The target was a bacterial acylphosphatase: MHHLHLVVGGRVQGVGFRVFTRQRARELGVLGTVRNLPNGTVEVRAEGAREALEQFRARVLAGPTYARVDLVEEYWDEGGSRHTDFRILA

The starting binder was an antibody Fv, with VH and VL each numbered sequentially: VH: EVQLVQSGAEVKKPGASVKVSCKASGYTGPVYFDHWVRQAPGQGLEWIGYISAASRRTTYARKFQGRVTMTADTSTSTVYMELSSLRSEDTAVYYCARIILPPYDEVIYWGQGTLVTVSS VL: DVQVTQSPSSLSASVGDRVTITCRSSQSLDDEDADDDVSWYLHKPGKAPQLLIYEVSIRASGVPDRFSGSGSGTDFTLTISSLQPEDFATYYCQQDYDWVWTFGQGTKVEIK

Backbone model:
């Protein structure tokens, strides 16, 4: 099981980014979470097969129509499964 | 492994201010978020607020609005929490709880706590 | 403001007992797309709080599998399936709404 951690900036809050991200995760069988950070960025934690995560990453960085997505941080690791769905945290 | 060290215990008189520091061992980067939580004797945990260190954005619990100020020195990985107009009911152990990006799992790093005693 | 209420406020139990602590929030999230973000902490005198459960049901790293969390909406539960001597402590639920934390009042678990 691979883990991907992303932090994205730009215009990513208030543009439907979290709903967009969850939808892409569900289409690709990716589990994890997405949440707004207090500094105006968005954090995505994802787990799944490496190839699914690479496709997921590409879709997240493209973003929804009114977003401008700047990659701030990207980290890959391997580990066990922690999630059973992809969730939006308030 | 990250360790947070808080400043030492303090004794204050009513009406004074206290400033508690919270510093990470070594340099961990400028992007972190500190929550502050206290526990008065015989009471539960109480959230005070948080600071986003790099952006300096803060949110304080309504109870503390106007009396608390949080600041950050990102070059030293240190956050400060200052509480003014102290009362005896502010006697508590004050904790910082830090979320550091990256790398991380859902791990919150806690300081050891700082006892602040307010007495006349 | 969100209020979070735990039950019971204290209990006495023996090693090996099943312990259940409940947590009720005064409000659920109004955001239809957001999921609950509830954590459980263990706290012993003289030590920092220890995260046990986050995101309602996920055990933090290194936490034994006798600890489990569940719930949704306004009602959440921490269960200790077989109480051990090191488990006597005060337990707190904590709700996270947009990085604002609200703690329950705590549940003190004492071993007989």
């Amino acid at each position: 099981m691979h883990h991907l951690h992303l932090v994205v900036g730009g215009r990513v809050q208030g543009v439907g980014f979290r709903v967009f991200t969850r939808q892409r995760a569900r289409e690709l069988g990716v589990l994890g979470t997405v949440r707004n950070l207090p500094n105006g960025t968005v954090e995505v934690r994802a787990e799944g097969a490496r190839e699914a995560l690479e496709q997921f990453r590409a879709r997240v960085l493209a973003g929804p129509t009114y977003a401008r997505v700047d990659l701030v941080e990207e980290y890959w690791d391997e580990g066990g499964s922690r999630h059973t769905d992809f969730r939006i945290l308030a | 492994e990250v360790q947070l060290v808080q400043s030492g215990a303090e004794v204050k008189k009513p009406g004074a201010s206290v400033k508690v520091s919270c510093k990470a061992s070594g340099y961990t980067g400028p992007v972190y978020f500190d929550h502050w939580v206290r526990q008065a004797p015989g009471q539960g945990l109480e959230w005070i607020g948080y600071i986003s260190a790099a952006s300096r954005r803060t949110t304080y619990a309504r109870k503390f609005q106007g009396r608390v100020t949080m600041t950050a020195d990102t070059s030293t990985s240190t956050v400060y929490m200052e509480l003014s107009s102290l009362r005896s009911e502010d006697t508590a152990v004050y904790y910082c709880a830090r979320i550091i990006l990256p790398p991380y799992d859902e791990v919150i790093y806690w300081g050891q706590g700082t006892l602040v005693t307010v007495s006349s | 403001d969100v209020q979070v209420t735990q039950s019971p406020s204290s209990l006495s139990a023996s090693v090996g007992d099943r312990v259940t602590i409940t947590c009720r929030s005064s409000q659920s999230l109004d955001d239809e797309d957001a999921d609950d973000d509830v954590s459980w902490y263990l706290h012993k005198p003289g030590k920092a709080p220890q995260l046990l459960i986050y995101e309602v049901s996920i055990r933090a790293s290194g936490v034994p599998d006798r600890f489990s969390g569940s719930g949704s909406g306004t009602d959440f539960t921490l269960t200790i399936s077989s109480l051990q001597p090191e488990d006597f402590a005060t337990y707190y639920c904590q709700q996270d709404y947009d990085w604002v934390w609200t703690f329950g009042q705590g549940t003190k678990v004492e071993i007989k």

All structures and outcomes reported here were computational predictions, and none was measured experimentally.

In round 1, with VH Y50A engineered into the binder, the target was predicted to find it a looser partner. Tyr50, in CDR-H2, had rested against target Pro38, and with alanine there the complex could not be modelled with confidence. Aromatic rings pair well with proline, so truncation probably removed a useful supporting surface. The starting design remained the parent.

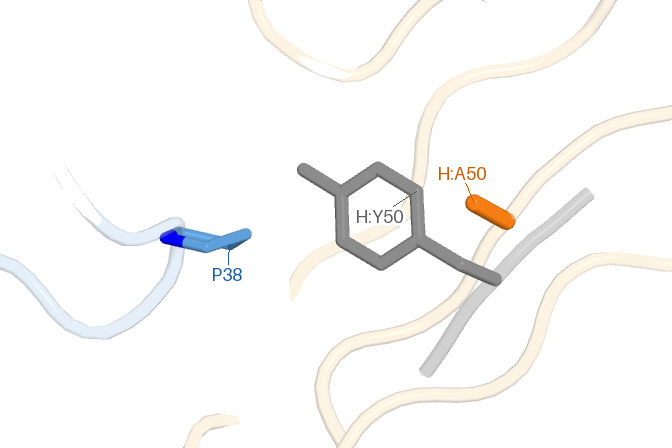
VH Y50A is shown beside target Pro38, with the old side chain in gray, the new one in orange and the target in blue. Each close-up shows one of several predicted models, with close polar atoms joined by dashes; a bond that most other predictions lack is treated as absent in the text.

Swapped into the parent in round 2, VL S57D boosted predicted binding. Ser57, in CDR-L2, had made no consistent contact, whereas aspartate formed a salt bridge with target Arg87. Other charge pairs shifted as well: VL Asp37 and Asp96 engaged target Arg35, while VH Asp105 and Glu106 lost their salt bridges. Giving Arg87 an acidic partner was the most direct explanation, and the variant became the parent.

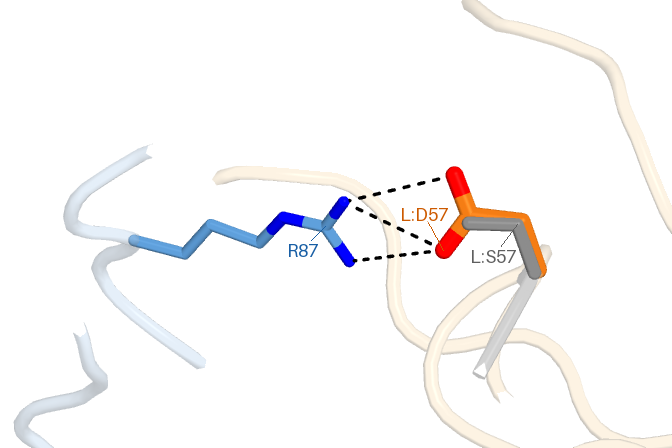
VL S57D is shown with target Arg87.

In round 3, provided VH Y50R + VL I58V was present, the binder's hold was expected to loosen sharply. VH Arg50 still met target Pro38, but with a flexible, charged chain in place of a ring. VL Ile58 had lain against target His83, while the shorter valine only grazed target Arg82. The VL salt bridges to target Arg35 also disappeared. The loss could not be assigned to either substitution alone, and both were discarded.

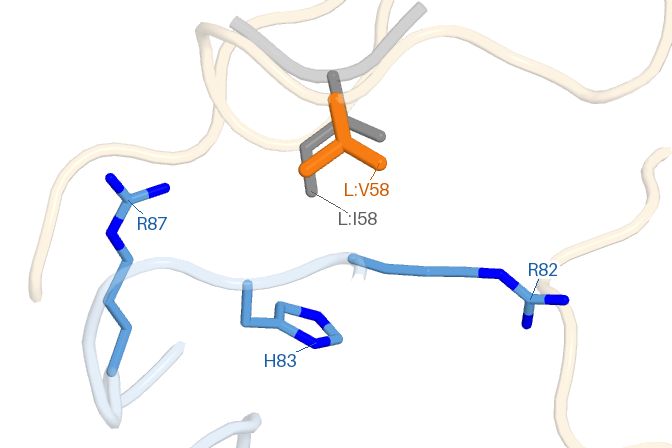
VL I58V is shown with target Arg82, His83 and Arg87.

Predicted binding in round 4, given VL D35E, dropped. Asp35, in CDR-L1, had formed a salt bridge with target Arg22 and a side-chain hydrogen bond to the backbone of target Ile88. Glutamate lost both, although it kept the main-chain bond to Ile88 and the contact with target Arg87. Since the charge was unchanged, the extra methylene probably put the carboxylate out of position. Asp35 was retained.

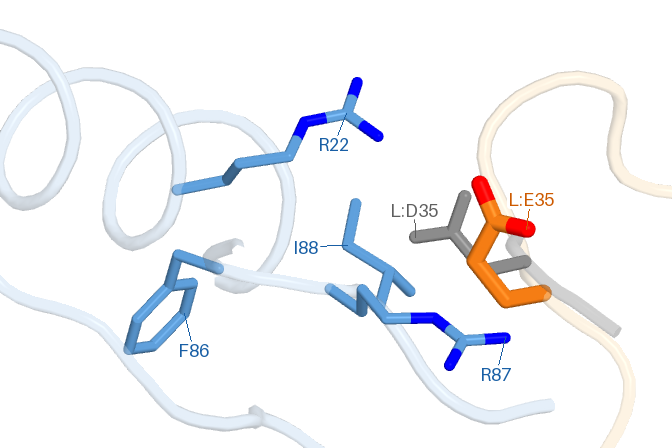
VL D35E is shown with target Arg22, Phe86, Arg87 and Ile88.

With VH S52K built into the binder in round 5, the target was predicted to find it a far looser partner. Ser52, in CDR-H2, had sat at the margin of target Pro38 and Asn39, and the lysine variant gave no reliable binding arrangement. A long, positive side chain may have crowded this loop, although there were no contacts to confirm it. The parent was kept.

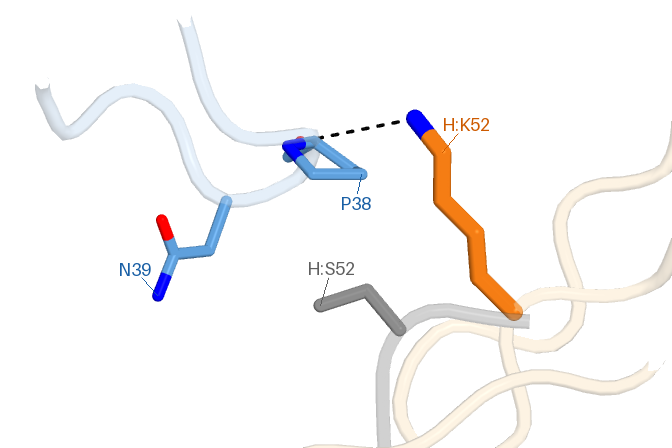
VH S52K is shown with target Pro38 and Asn39.

Introduced into the parent in round 6, VH V31I + VH S52D improved computed binding. In CDR-H1, position 31 exchanged a glancing contact with target Asn39 for one with target Val7, while Asp52 stayed as peripheral as the serine had been. Nearby, VH Arg57 gave up its hydrogen bond to the backbone of target Pro38 and settled against Asn39. These small shifts did not clearly explain the gain or single out either substitution. Both were carried forward.

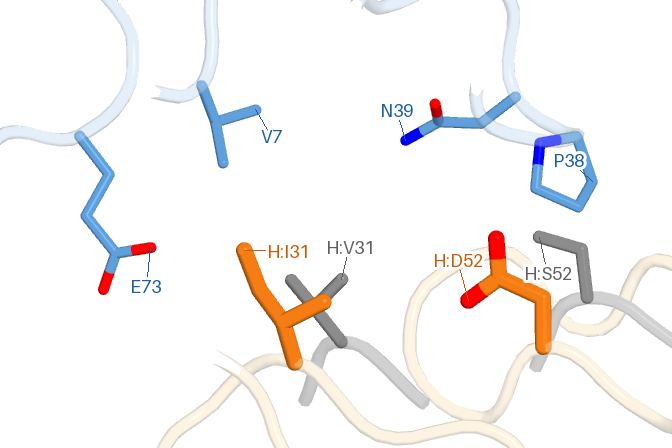
VH V31I + VH S52D is shown with target Val7, Pro38, Asn39 and Glu73.

In round 7, with VL D31E present, the binder's modelled hold loosened. Both acids formed a salt bridge from CDR-L1 to target Arg18, but the variant lost contacts elsewhere: VL Asp33 with target Val19, VH Arg57 with target Asn39, and VH Leu101 with target His5. Accommodating the longer side chain may have displaced the rest of the binder. The substitution was dropped.

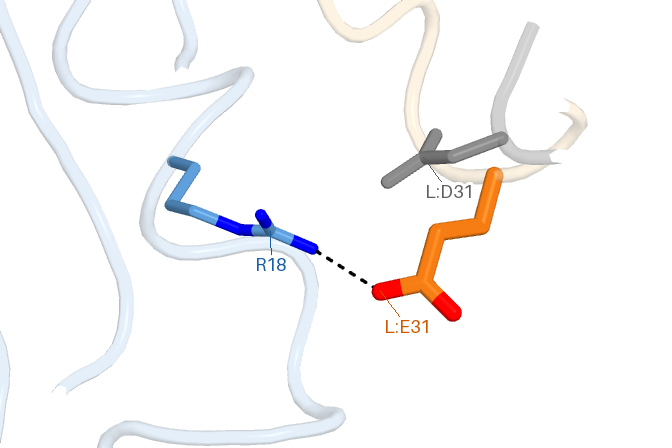
VL D31E is shown with target Arg18.

Computed binding in round 8, given VH P102T, fell steeply. Pro102, in CDR-H3, had nestled among target His5, Glu73 and Tyr75 on the β-sheet. Threonine replaced this packing with a backbone hydrogen bond to target Arg45, and neighbouring VH Leu101 also lost His5. The proline ring probably supplied both a complementary surface and a constraint on the loop's shape. Pro102 stayed.

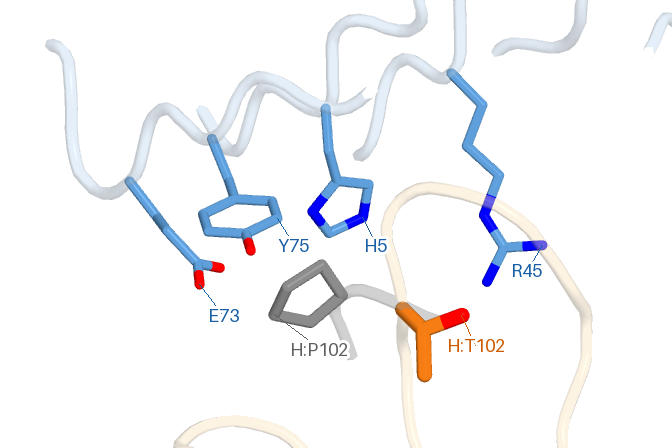
VH P102T is shown with target His5, Arg45, Glu73 and Tyr75.

Once VH Y50N + VL D98L was engineered in for round 9, the target was expected to find the binder a much looser partner. VH Asn50 did not maintain the tyrosine's contact with target Pro38. In CDR-L3, Leu98 preserved the main-chain hydrogen bond to target Ala90 and added packing there, while VL Asp35 lost its salt bridge to target Arg22. The result fitted a need for the ring at VH position 50, although removal of the VL acid could also have contributed. Neither substitution was kept.

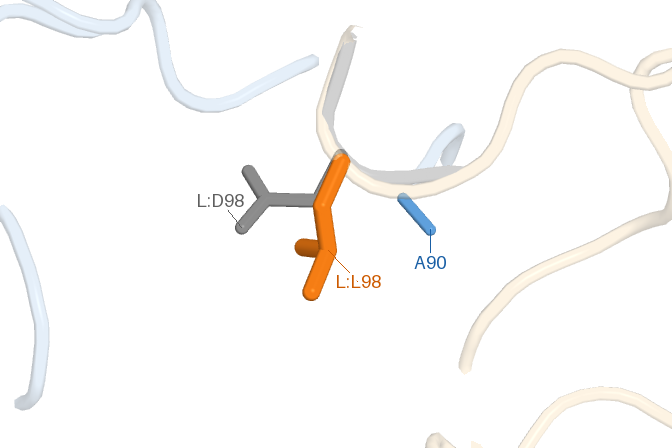
VL D98L is shown with target Ala90.

Swapped into the parent in round 10, the reversion VL D57S impaired predicted binding. Serine gave up the salt bridge to target Arg87 and found no stable partner. A backbone hydrogen bond from VL Asp36 to Arg87 and a contact between VL Ile58 and target Arg82 returned, but apparently did not compensate. This supported the interpretation of round 2, and Asp57 was retained.

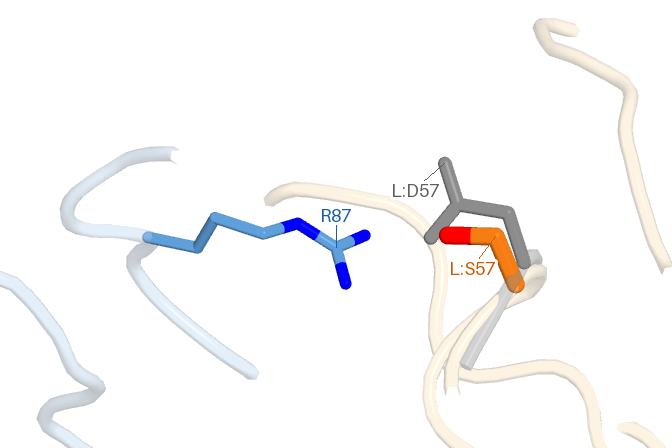
VL D57S is shown with target Arg87.

In round 11, provided VH R57K + VL D96N was present, the binder's hold was predicted to stay about the same. VH position 57, in CDR-H2, moved its contact from target Asn39 to Pro38. In CDR-L3, neutral Asn96 lost the aspartate's salt bridge to target Arg35 and only brushed target Ala90. The substitutions might each have been harmless or might have cancelled one another. The parent was unchanged.

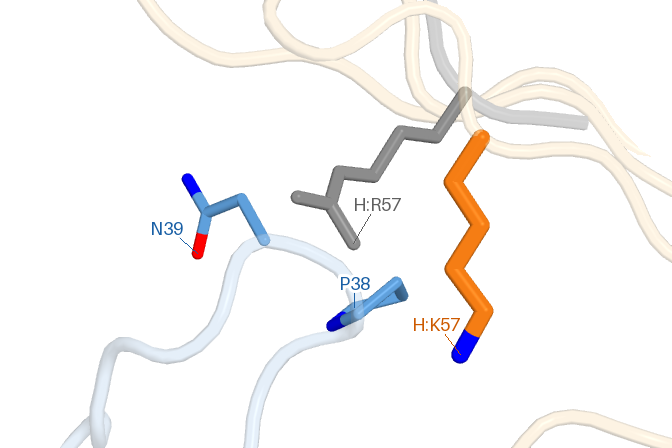
VH R57K is shown with target Pro38 and Asn39.

Modelled binding in round 12, given VH Y104F, rose. Tyr104, in CDR-H3, had only skimmed target Tyr75 and Arg82, whereas phenylalanine sat against Tyr75. Removing the hydroxyl, which is costly to bury without a hydrogen-bond partner, plausibly let the rings approach more closely. VH Arg57 lost its contact with target Asn39, but the variant became the parent.

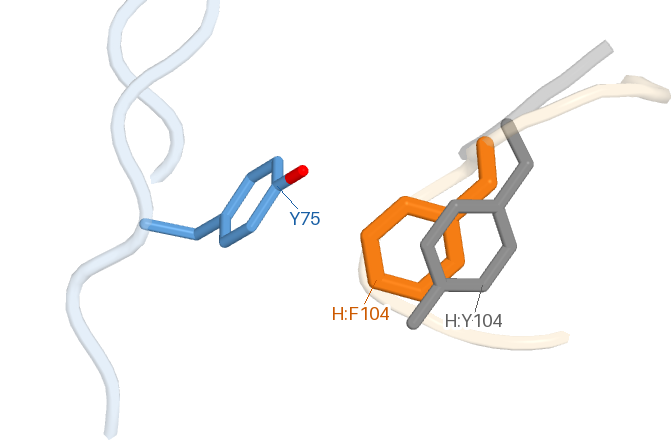
VH Y104F is shown with target Tyr75.

With VH R57K + VL D33Y + VL D96N engineered into the binder in round 13, the target was predicted to find it a far looser partner. VH Lys57 kept a hydrogen bond to the backbone of target Pro38 but lost the packing there, and VL Asn96 again lacked the salt bridge to target Arg35. In CDR-L1, Tyr33 retained contact with target Val19 and gained a backbone hydrogen bond to target Arg22. Comparison with round 11 cast suspicion on a bulky, neutral ring replacing an acid near Arg22, but the parents differed and the contacts did not explain the size of the loss. The variant was discarded.

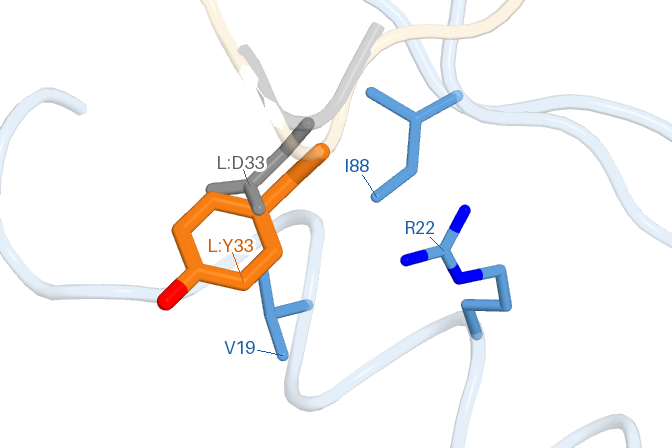
VL D33Y is shown with target Val19, Arg22 and Ile88.

Placed alone in the parent in round 14, VL D96N weakened computed binding. The salt bridge to target Arg35 gave way to a marginal contact with target Ala90, with no changes elsewhere. Because asparagine is close to aspartate in size, the charge was the likely cause. This cost may have been masked in round 11 by the accompanying substitution or the different parent. Asp96 was kept.

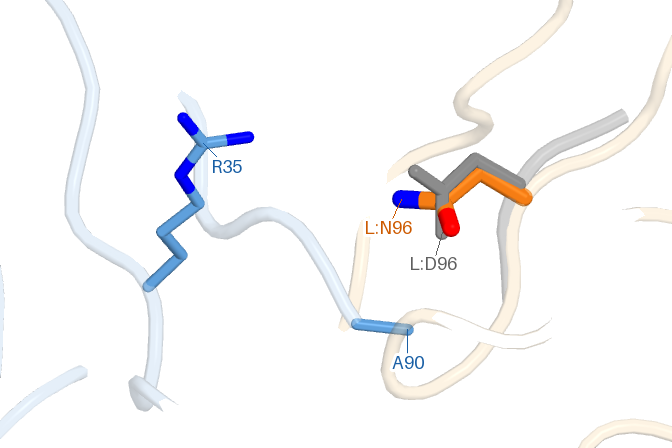
VL D96N is shown with target Arg35 and Ala90.

In round 15, with VH F33I + VH R57K + VL A34V present, the binder's hold was expected to tighten. VH Ile33, in CDR-H1, kept contact with target Pro38 but no longer reached target Leu37. VH Lys57 lay against Pro38 without the arginine's hydrogen bond, and VL Val34 offered a larger nonpolar group to target Ala90. VH Asp52 and Ser55 gained contacts with target Pro38 and Asn39, respectively, while VL Asp31 lost its salt bridge to target Arg18. A closer fit of CDR-H2 may have helped, although no substitution could be credited individually. All three were carried forward.

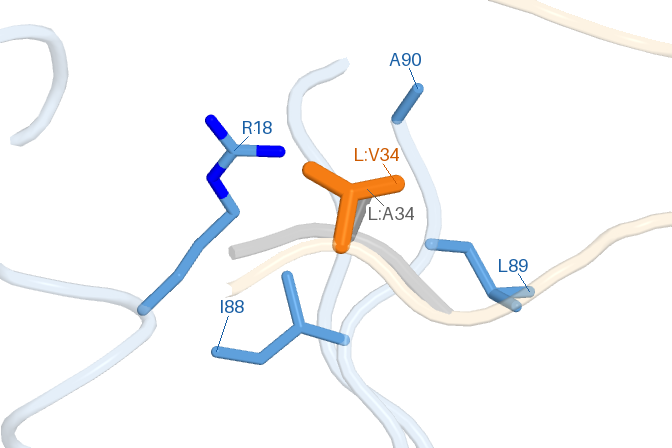
VL A34V is shown with target Arg18, Ile88, Leu89 and Ala90.

Predicted binding in round 16, given VH I99M + VL D33S + VL D37T, dropped. VH position 99, in CDR-H3, had no persistent target contact with either side chain, and VL Thr37 met target Leu89 as the aspartate had. VL Ser33 kept the backbone hydrogen bond to target Arg22 but lost the salt bridge to it and the contact with target Val19. That was the most visible cost, although it was not isolated. The parent was retained.

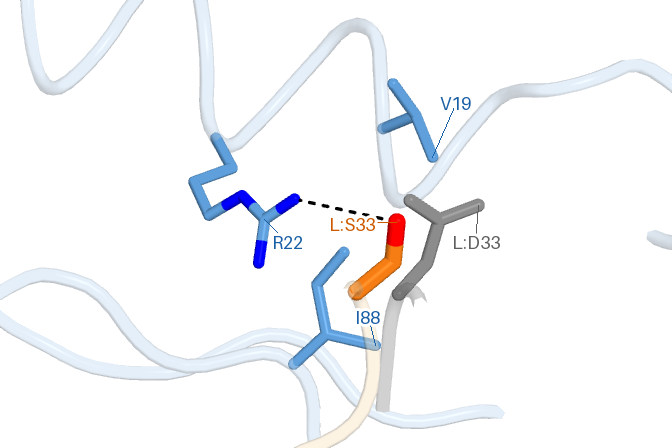
VL D33S is shown with target Val19, Arg22 and Ile88.

The best design came from round 15 and was predicted to bind far better than the starting Fv. It carried V31I + F33I + S52D + R57K + Y104F in VH and A34V + S57D in VL, and its interface was modelled with confidence.

Its sequence was: VH: EVQLVQSGAEVKKPGASVKVSCKASGYTGPIYIDHWVRQAPGQGLEWIGYIDAASRKTTYARKFQGRVTMTADTSTSTVYMELSSLRSEDTAVYYCARIILPPFDEVIYWGQGTLVTVSS VL: DVQVTQSPSSLSASVGDRVTITCRSSQSLDDEDVDDDVSWYLHKPGKAPQLLIYEVDIRASGVPDRFSGSGSGTDFTLTISSLQPEDFATYYCQQDYDWVWTFGQGTKVEIK

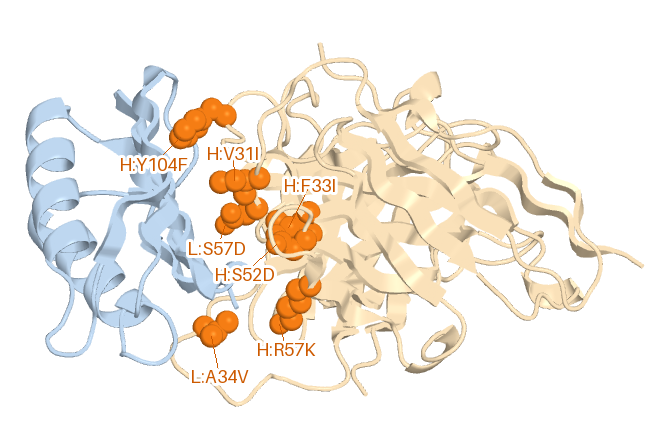
The final complex is shown with the target in pale blue, the binder in pale orange and the side chains that differ from the start as orange spheres.

Overall, the predictions favored a VL that met the target's arginines with well-placed acids: Asp57 for Arg87, Asp33 and Asp35 for Arg22, and the untested Glu55 for Arg45. Aspartate was also preferred at VL positions 31 and 96, although their salt bridges were not evident in the final model. In VH, they favored shape-matched packing, with Tyr50 against target Pro38 and with Pro102 and Phe104 on the target sheet around His5 and Tyr75. VH Leu101 and VL Trp99 added contacts around target Leu37 but were never varied. The changes to avoid, on these predictions, were lengthening VL Asp31 or Asp35, neutralizing VL Asp57, Asp96 or probably Asp33, replacing VH Tyr50 or Pro102, and placing lysine at VH position 52, where serine and aspartate were accommodated.